A binder to this site on the DUF3783 domain-containing protein of Lachnotalea sp. AF33-28 faces a mixed chemical problem: it must cover nonpolar side chains while accommodating the acidic and basic ones among them. The starting point is a helical minibinder of 94 residues. All structures and effects here are computed, and none has been measured in a laboratory.

Target sequence: MNMKVKKELILYYHPLEEAGARRAFAVFERLGIPAVLVNRQDITQQIGCLAGLPGFGKKPVPDELPEIREEVMVLSDIGGARLDDLLAALKEAQIPRIELKAVVTDTNKKWKFYQLYEELRKENFLMRTRRPQ

Starting binder: MSLDEEIEYKRERLQFKLRIILREAEDEFYVNYLEAVVEVYFGNSSIYVRLARRLRKFRRARGGGRARRIQLLADIYDLLSRFLKALAEKRRRQ

Predicted starting complex, target first:
Amino acid sequence: MNMKVKKELILYYHPLEEAGARRAFAVFERLGIPAVLVNRQDITQQIGCLAGLPGFGKKPVPDELPEIREEVMVLSDIGGARLDDLLAALKEAQIPRIELKAVVTDTNKKWKFYQLYEELRKENFLMRTRRPQ
Amino acid sequence: MSLDEEIEYKRERLQFKLRIILREAEDEFYVNYLEAVVEVYFGNSSIYVRLARRLRKFRRARGGGRARRIQLLADIYDLLSRFLKALAEKRRRQ
Repeated sequence: MNMKVKKELILYYHPLEEAGARRAFAVFERLGIPAVLVNRQDITQQIGCLAGLPGFGKKPVPDELPEIREEVMVLSDIGGARLDDLLAALKEAQIPRIELKAVVTDTNKKWKFYQLYEELRKENFLMRTRRPQ
Repeated sequence: MSLDEEIEYKRERLQFKLRIILREAEDEFYVNYLEAVVEVYFGNSSIYVRLARRLRKFRRARGGGRARRIQLLADIYDLLSRFLKALAEKRRRQ
């Protein structure tokens, strides 16, 4: 549990877990940005808990877990030039575009990780289906 | 989630997505995202008409230089951010 200090953190989920995350984590490590691999058992935890924010404790894991079928990258305390550096480094390393990206906010820190995923997925689907017709 | 929280969240999402689009040059998703946000929040309001006009201008600039397209995106962001801020303020006083 950390104090409220400006600390960069990435919460990253990949459907293939560690094997699928290896290349992206190499980029995060090169930039000196700490990253947490969000496991399937962790997807029911609040964003604030996974990000180590004060006031968020770990909750019991339910018997049945929702499924997340895509990569998700959630950024904490990463903005401005550091966000630009991260995006450029991922592109330079030829990491495929991660479609579902978010930043931790006062609003979504209370949401469970899978709930944030569902919101990002709905947003992405709406954008694709509302292309010029 | 309260209406005020929803508006602020959508504003934060817009700001973040605009930053991503400007860095990744992902014009297709930016246009669709803005159209979806505008339609959801504003419908057939005068705000929607003004934003839709800006979005069409951005689409027509696809063959233009990167600097021009970045400027058009920034103009759209500024307009939408001002409208979302004004909307949140108006609803807070009701």

Each mutant is built on and compared with the current lead, initially the starting binder. Replacements always refer to binder residues.

## Mutant 1: E28D

E28D shortens an acidic side chain in helix 2 that has no persistent target contact. The ranking is essentially unchanged, and the replacement is not kept. D28 also stays clear of the target, which probably explains the indifference.

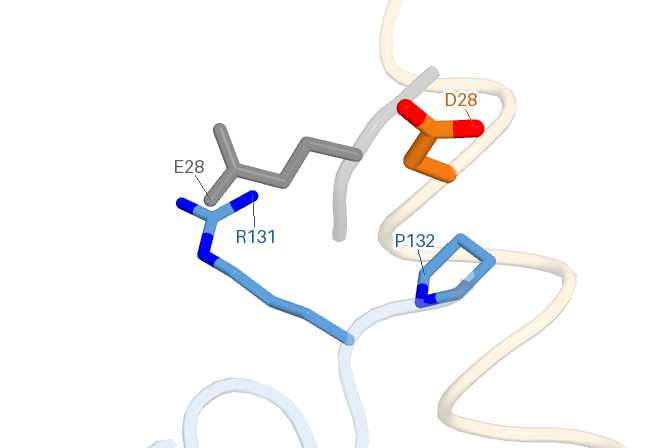
E28D near target R131 and P132, with the old side chain gray, the new one orange and target residues blue. The close-ups each come from a single predicted structure, whose polar contacts are dashed; the text counts only contacts that most of the models share.

## Mutant 2: E24R, F29W, E39V

Loop residue E24 pairs with target K101 and touches R97. In helix 2, F29 lies against target M127 and R128, and E39 pairs with target R130. The mutant ranks lower and cannot be placed reliably. Removing two salt bridges could be responsible, as could the larger ring.

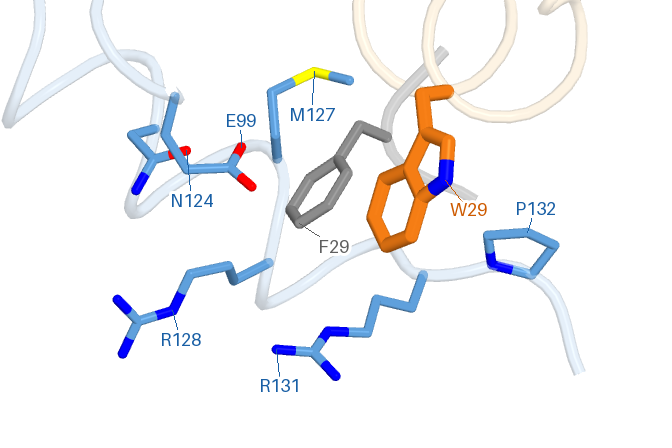
F29W with target E99, M127 and R128.

## Mutant 3: V40L, A74R, L80M

V40 in helix 2, and A74 and L80 in helix 4, all lack lasting target contacts. Computed binding goes up, and this mutant becomes the current lead. L40 reaches target L126, while R74 and M80 remain off the interface. Elsewhere, binder E5 gains a hydrogen bond to target W111, while binder F16 and I20 lose contacts with target leucines. The new leucine pairing is a plausible cause, but it is not isolated.

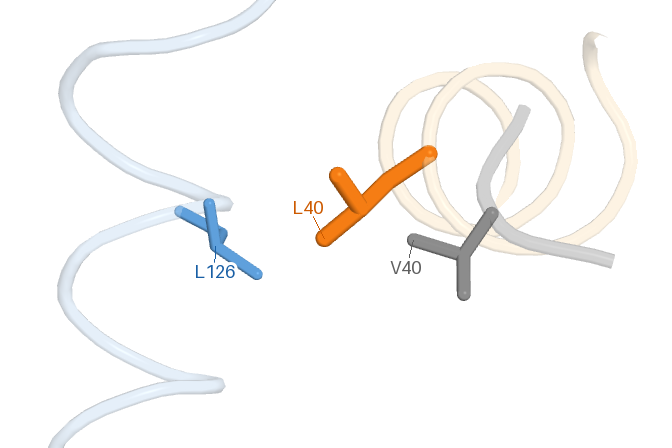
V40L with target L126.

## Mutant 4: F29M

F29, now resting on target R97 and M127, becomes a flexible methionine. The effect is computed to be neutral, so the lead stands. M29 keeps both contacts, suggesting that they do not require a ring.

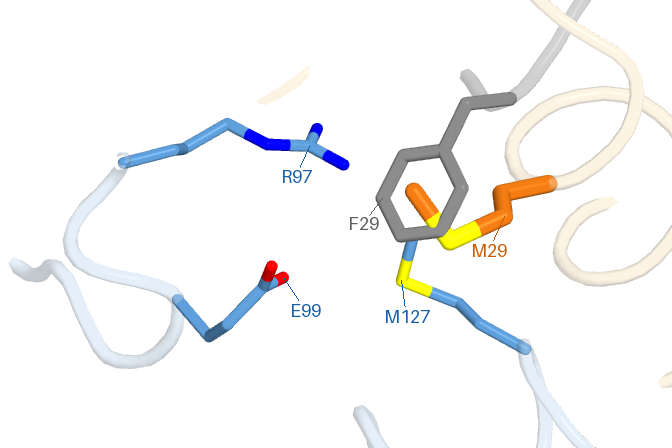
F29M with target R97, E99 and M127.

## Mutant 5: F16I

In helix 1, F16 covers the target strand segment K101, A102 and V103. With isoleucine there, computed binding goes down sharply, and no dependable pose emerges. Hydrophobicity alone seems insufficient: a shorter, β-branched side chain probably cannot cover the strand as a flat ring does.

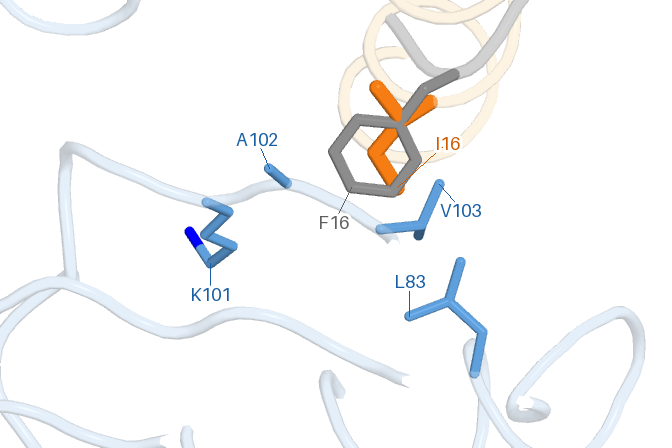
F16I with target L83, K101, A102 and V103.

## Mutant 6: E5R, E35D, E39H

E5 in helix 1 pairs with target K110, hydrogen-bonds to W111 and touches T107. E35 and E39 in helix 2 have no steady partners in the current lead. The combination is computed to be unfavorable. R5 bonds to the target T107 backbone but brings positive charge near K110. That repulsion may outweigh the new salt bridge from D35 and hydrogen bond from H39, both to target R130.

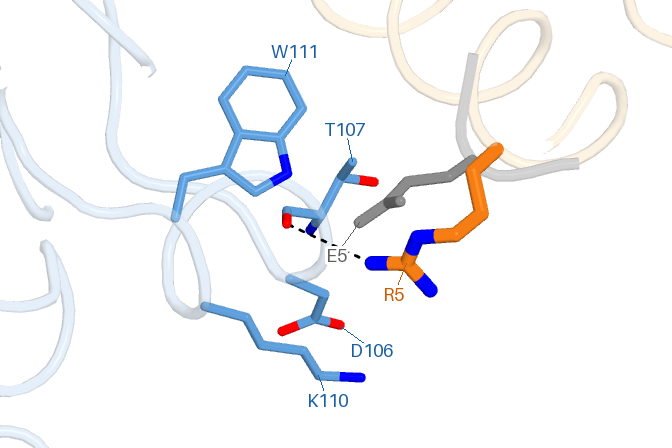
E5R with target T107, K110 and W111.

## Mutant 7: E39K

E39K reverses the charge of a helix 2 residue that lacks a stable target partner in this lead. The mutant ranks about level and is set aside. K39 finds no partner either, so its charge appears to matter little here.

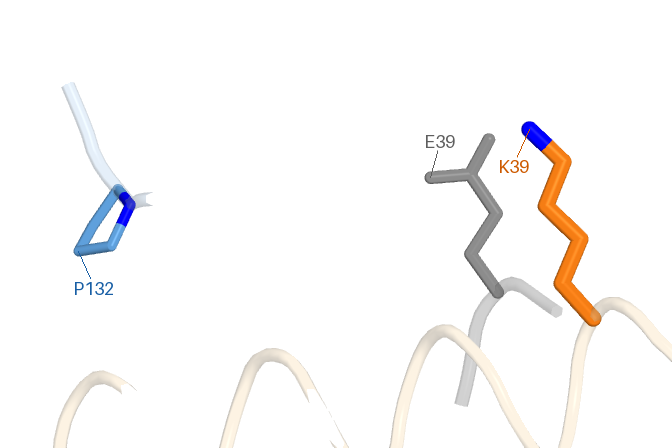
E39K near target P132.

## Mutant 8: N32S

N32 in helix 2 only grazes target R131. Computed binding holds steady with serine, and the lead is retained. S32 bonds to the backbone of target R130 and touches P132, but these contacts near the chain end apparently add little.

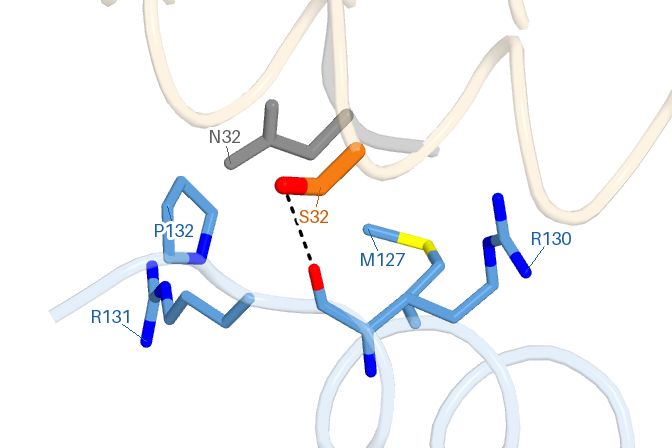
N32S with target R130, R131 and P132.

## Mutant 9: E8T, R13K, Y33A

In helix 1, E8 brushes target T107, and R13 bridges the backbone of target K101 and the carboxylate of E123. Y33 in helix 2 also bonds to target E123 and lies against M127. This mutant ranks lower, with an uncertain binding mode. Lysine offers fewer hydrogen-bonding groups than arginine, and alanine offers none on its side chain, so the network around target E123 may be weakened.

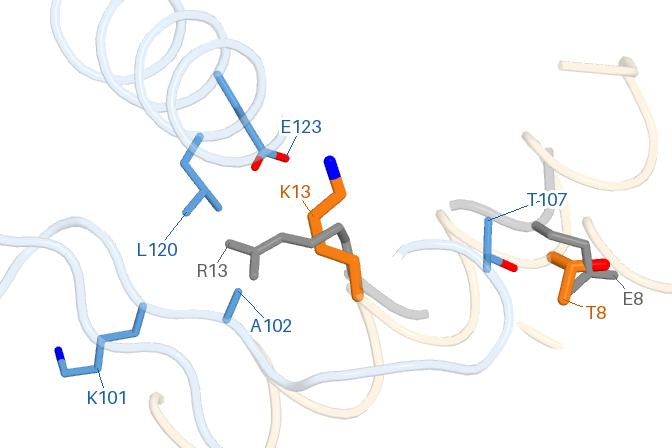
R13K and E8T with target K101, T107 and E123.

## Mutant 10: F16N

F16N puts a small amide in place of the ring covering target K101 to V103. The replacement is computed to be unfavorable, and the binder's position is unresolved. Like isoleucine, asparagine probably leaves part of this surface uncovered.

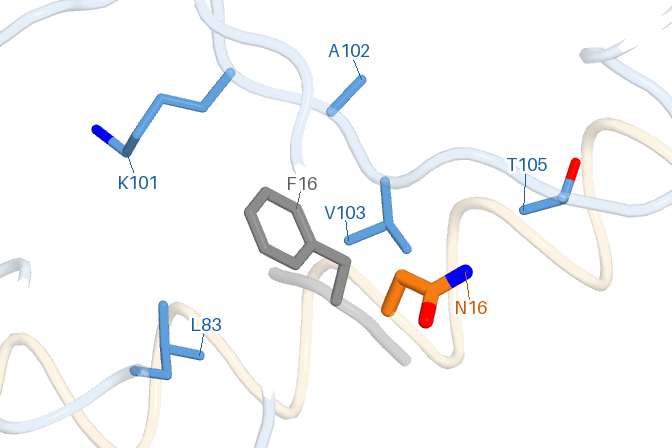
F16N with target L83, K101, A102 and V103.

## Mutant 11: R23N

R23, late in helix 1, forms a salt bridge with target D84. Asparagine leaves the ranking much as it was and is not adopted. N23 hydrogen-bonds to target D84 and touches L87, so a neutral donor seems an adequate substitute.

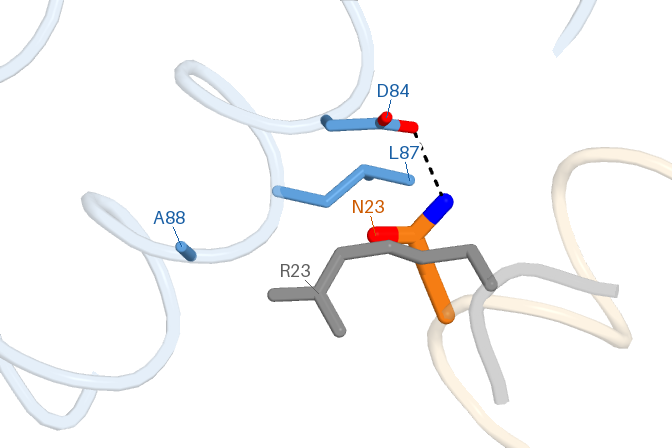
R23N with target D84, L87 and A88.

## Mutant 12: F16Y, Y30K, L40M

F16 sits on the target strand, while in helix 2 Y30 skims target R97 and K101, and L40 meets target L126. Computed binding goes down steeply, and no convincing complex is predicted. The added hydroxyl may fit poorly against the strand, or K30 may be repelled by the basic target residues nearby; these effects cannot be separated.

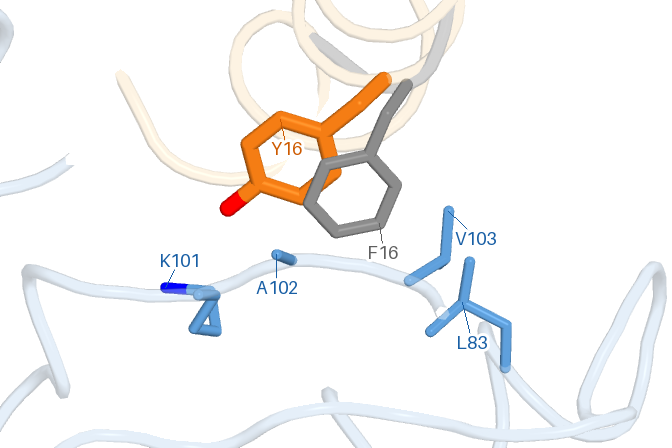
F16Y with target L83, K101, A102 and V103.

## Mutant 13: E12S, L40Y, Y41F

E12 in helix 1 hydrogen-bonds to target loop residues T105 and T107. L40 contacts target L126, and its neighbor Y41 lightly touches target E123. The mutant ranks below the current lead. Y40 lies on target E123 and L126, and F41 remains marginal. S12 hardly reaches target T105, making the lost hydrogen bonds a likely contributor.

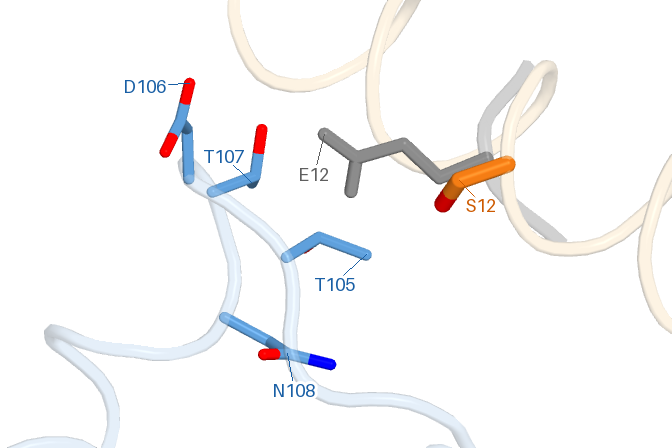
E12S with target T105 through N108.

## Mutant 14: E12D, R23P, F42M

E12 holds the two target threonines, R23 pairs with target D84, and F42 in helix 2 has no regular target contact. The set is computed to be strongly unfavorable and yields no trustworthy pose. Aspartate shortens the reach to the threonines, while proline removes a salt bridge and may distort helix 1.

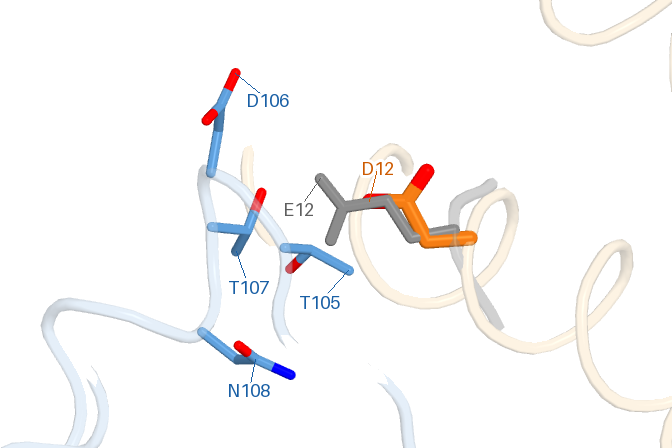
E12D with target T105 through N108.

## Mutant 15: Y9Q, E12F, F16T

These replacements run along one face of helix 1, where Y9 touches target W111 and E119, E12 bonds to the threonines and F16 covers the strand. The mutant ranks far lower, and its placement is doubtful. Losing F16 could suffice, judging by its single replacements, although the other two also remove contacting groups.

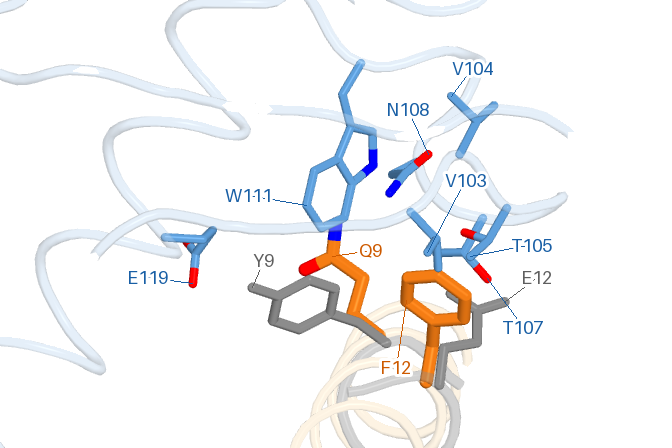
Y9Q and E12F laid onto the earlier design's pose, with target T105, T107, W111 and E119.

## Mutant 16: A25P

A25 lies in the loop between helices 1 and 2, without sustained target contact. Computed binding goes up markedly, and the mutant becomes the current lead. P25 does not engage the target either, but binder R23 now touches target L87, and binder L40 reaches target E123. These small gains hardly explain so large an effect. Proline may restrict the loop and hold both helices in a suitable arrangement.

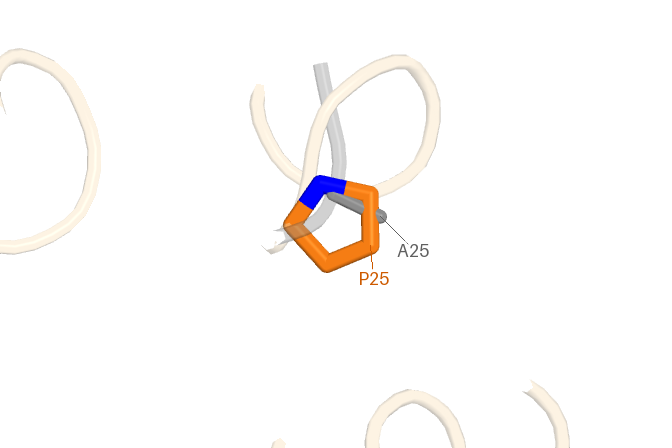
A25P, with no target residue close enough to be drawn.

## Mutant 17: R13E

R13 bonds to the target K101 backbone, lies against L120 and pairs with E123. Reversing its charge is computed to be unfavorable. E13 loses those interactions and sits near the like charge of target E123, a probable source of repulsion. Binder K17 takes over the backbone bond, apparently without fully compensating.

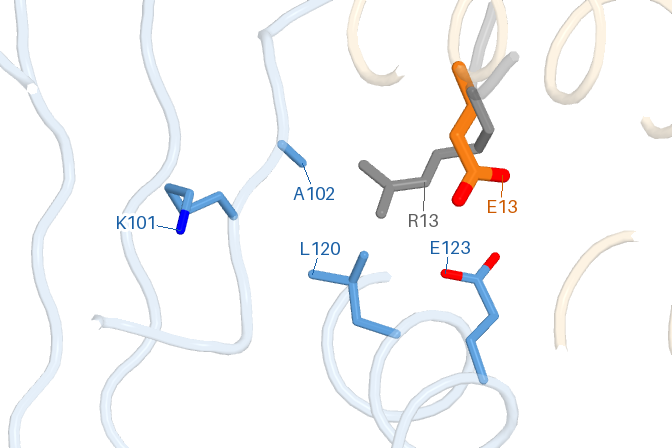
R13E with target K101, L120 and E123.

## Mutant 18: E12D, I47E, G63P

E12 bonds to target T105 and T107, whereas I47 in helix 3 and G63 in a loop lie outside the interface. The mutant ranks much lower. D12 keeps only target T105, and helix 2 loses contacts with target E123 and L126. E47 and P63 gain no target partners, though either might disturb the fold, so the shorter acid is only one candidate cause.

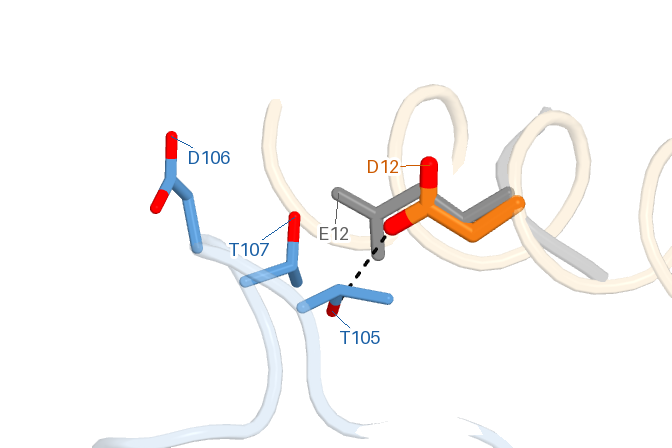
E12D with target T105, D106 and T107.

## What the predictions favor

The best design is mutant 16, carrying V40L, A74R, L80M and A25P. It ranks far higher than the starting binder, and its interface is predicted with confidence.

Final binder: MSLDEEIEYKRERLQFKLRIILREPEDEFYVNYLEAVVELYFGNSSIYVRLARRLRKFRRARGGGRARRIQLLRDIYDLMSRFLKALAEKRRRQ

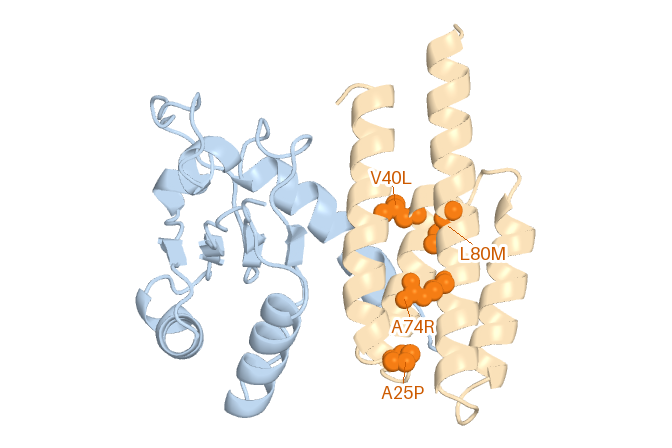
The final complex, with the target pale blue, the binder pale orange and side chains that differ from the start as orange spheres.

The predictions favor a helix 1 that presents phenylalanine at binder position 16 to target K101 through V103, and arginine at 13 to target E123 and the K101 backbone. Evidence from combined replacements also supports glutamate at 12 for target T105 and T107, and at 5 near target K110 and W111. Helix 2 appears well served by tyrosine at 33 against target E123 and M127, and leucine at 40 against target L126. Proline at 25 is favored in the connecting loop, probably for conformational reasons.

Before that proline is introduced, binder positions 23, 28, 29, 32 and 39 each tolerate a single replacement. The predictions argue against smaller side chains at 16 and an acid at 13 and, less directly, against shortening E12 or placing positive charge beside target K110.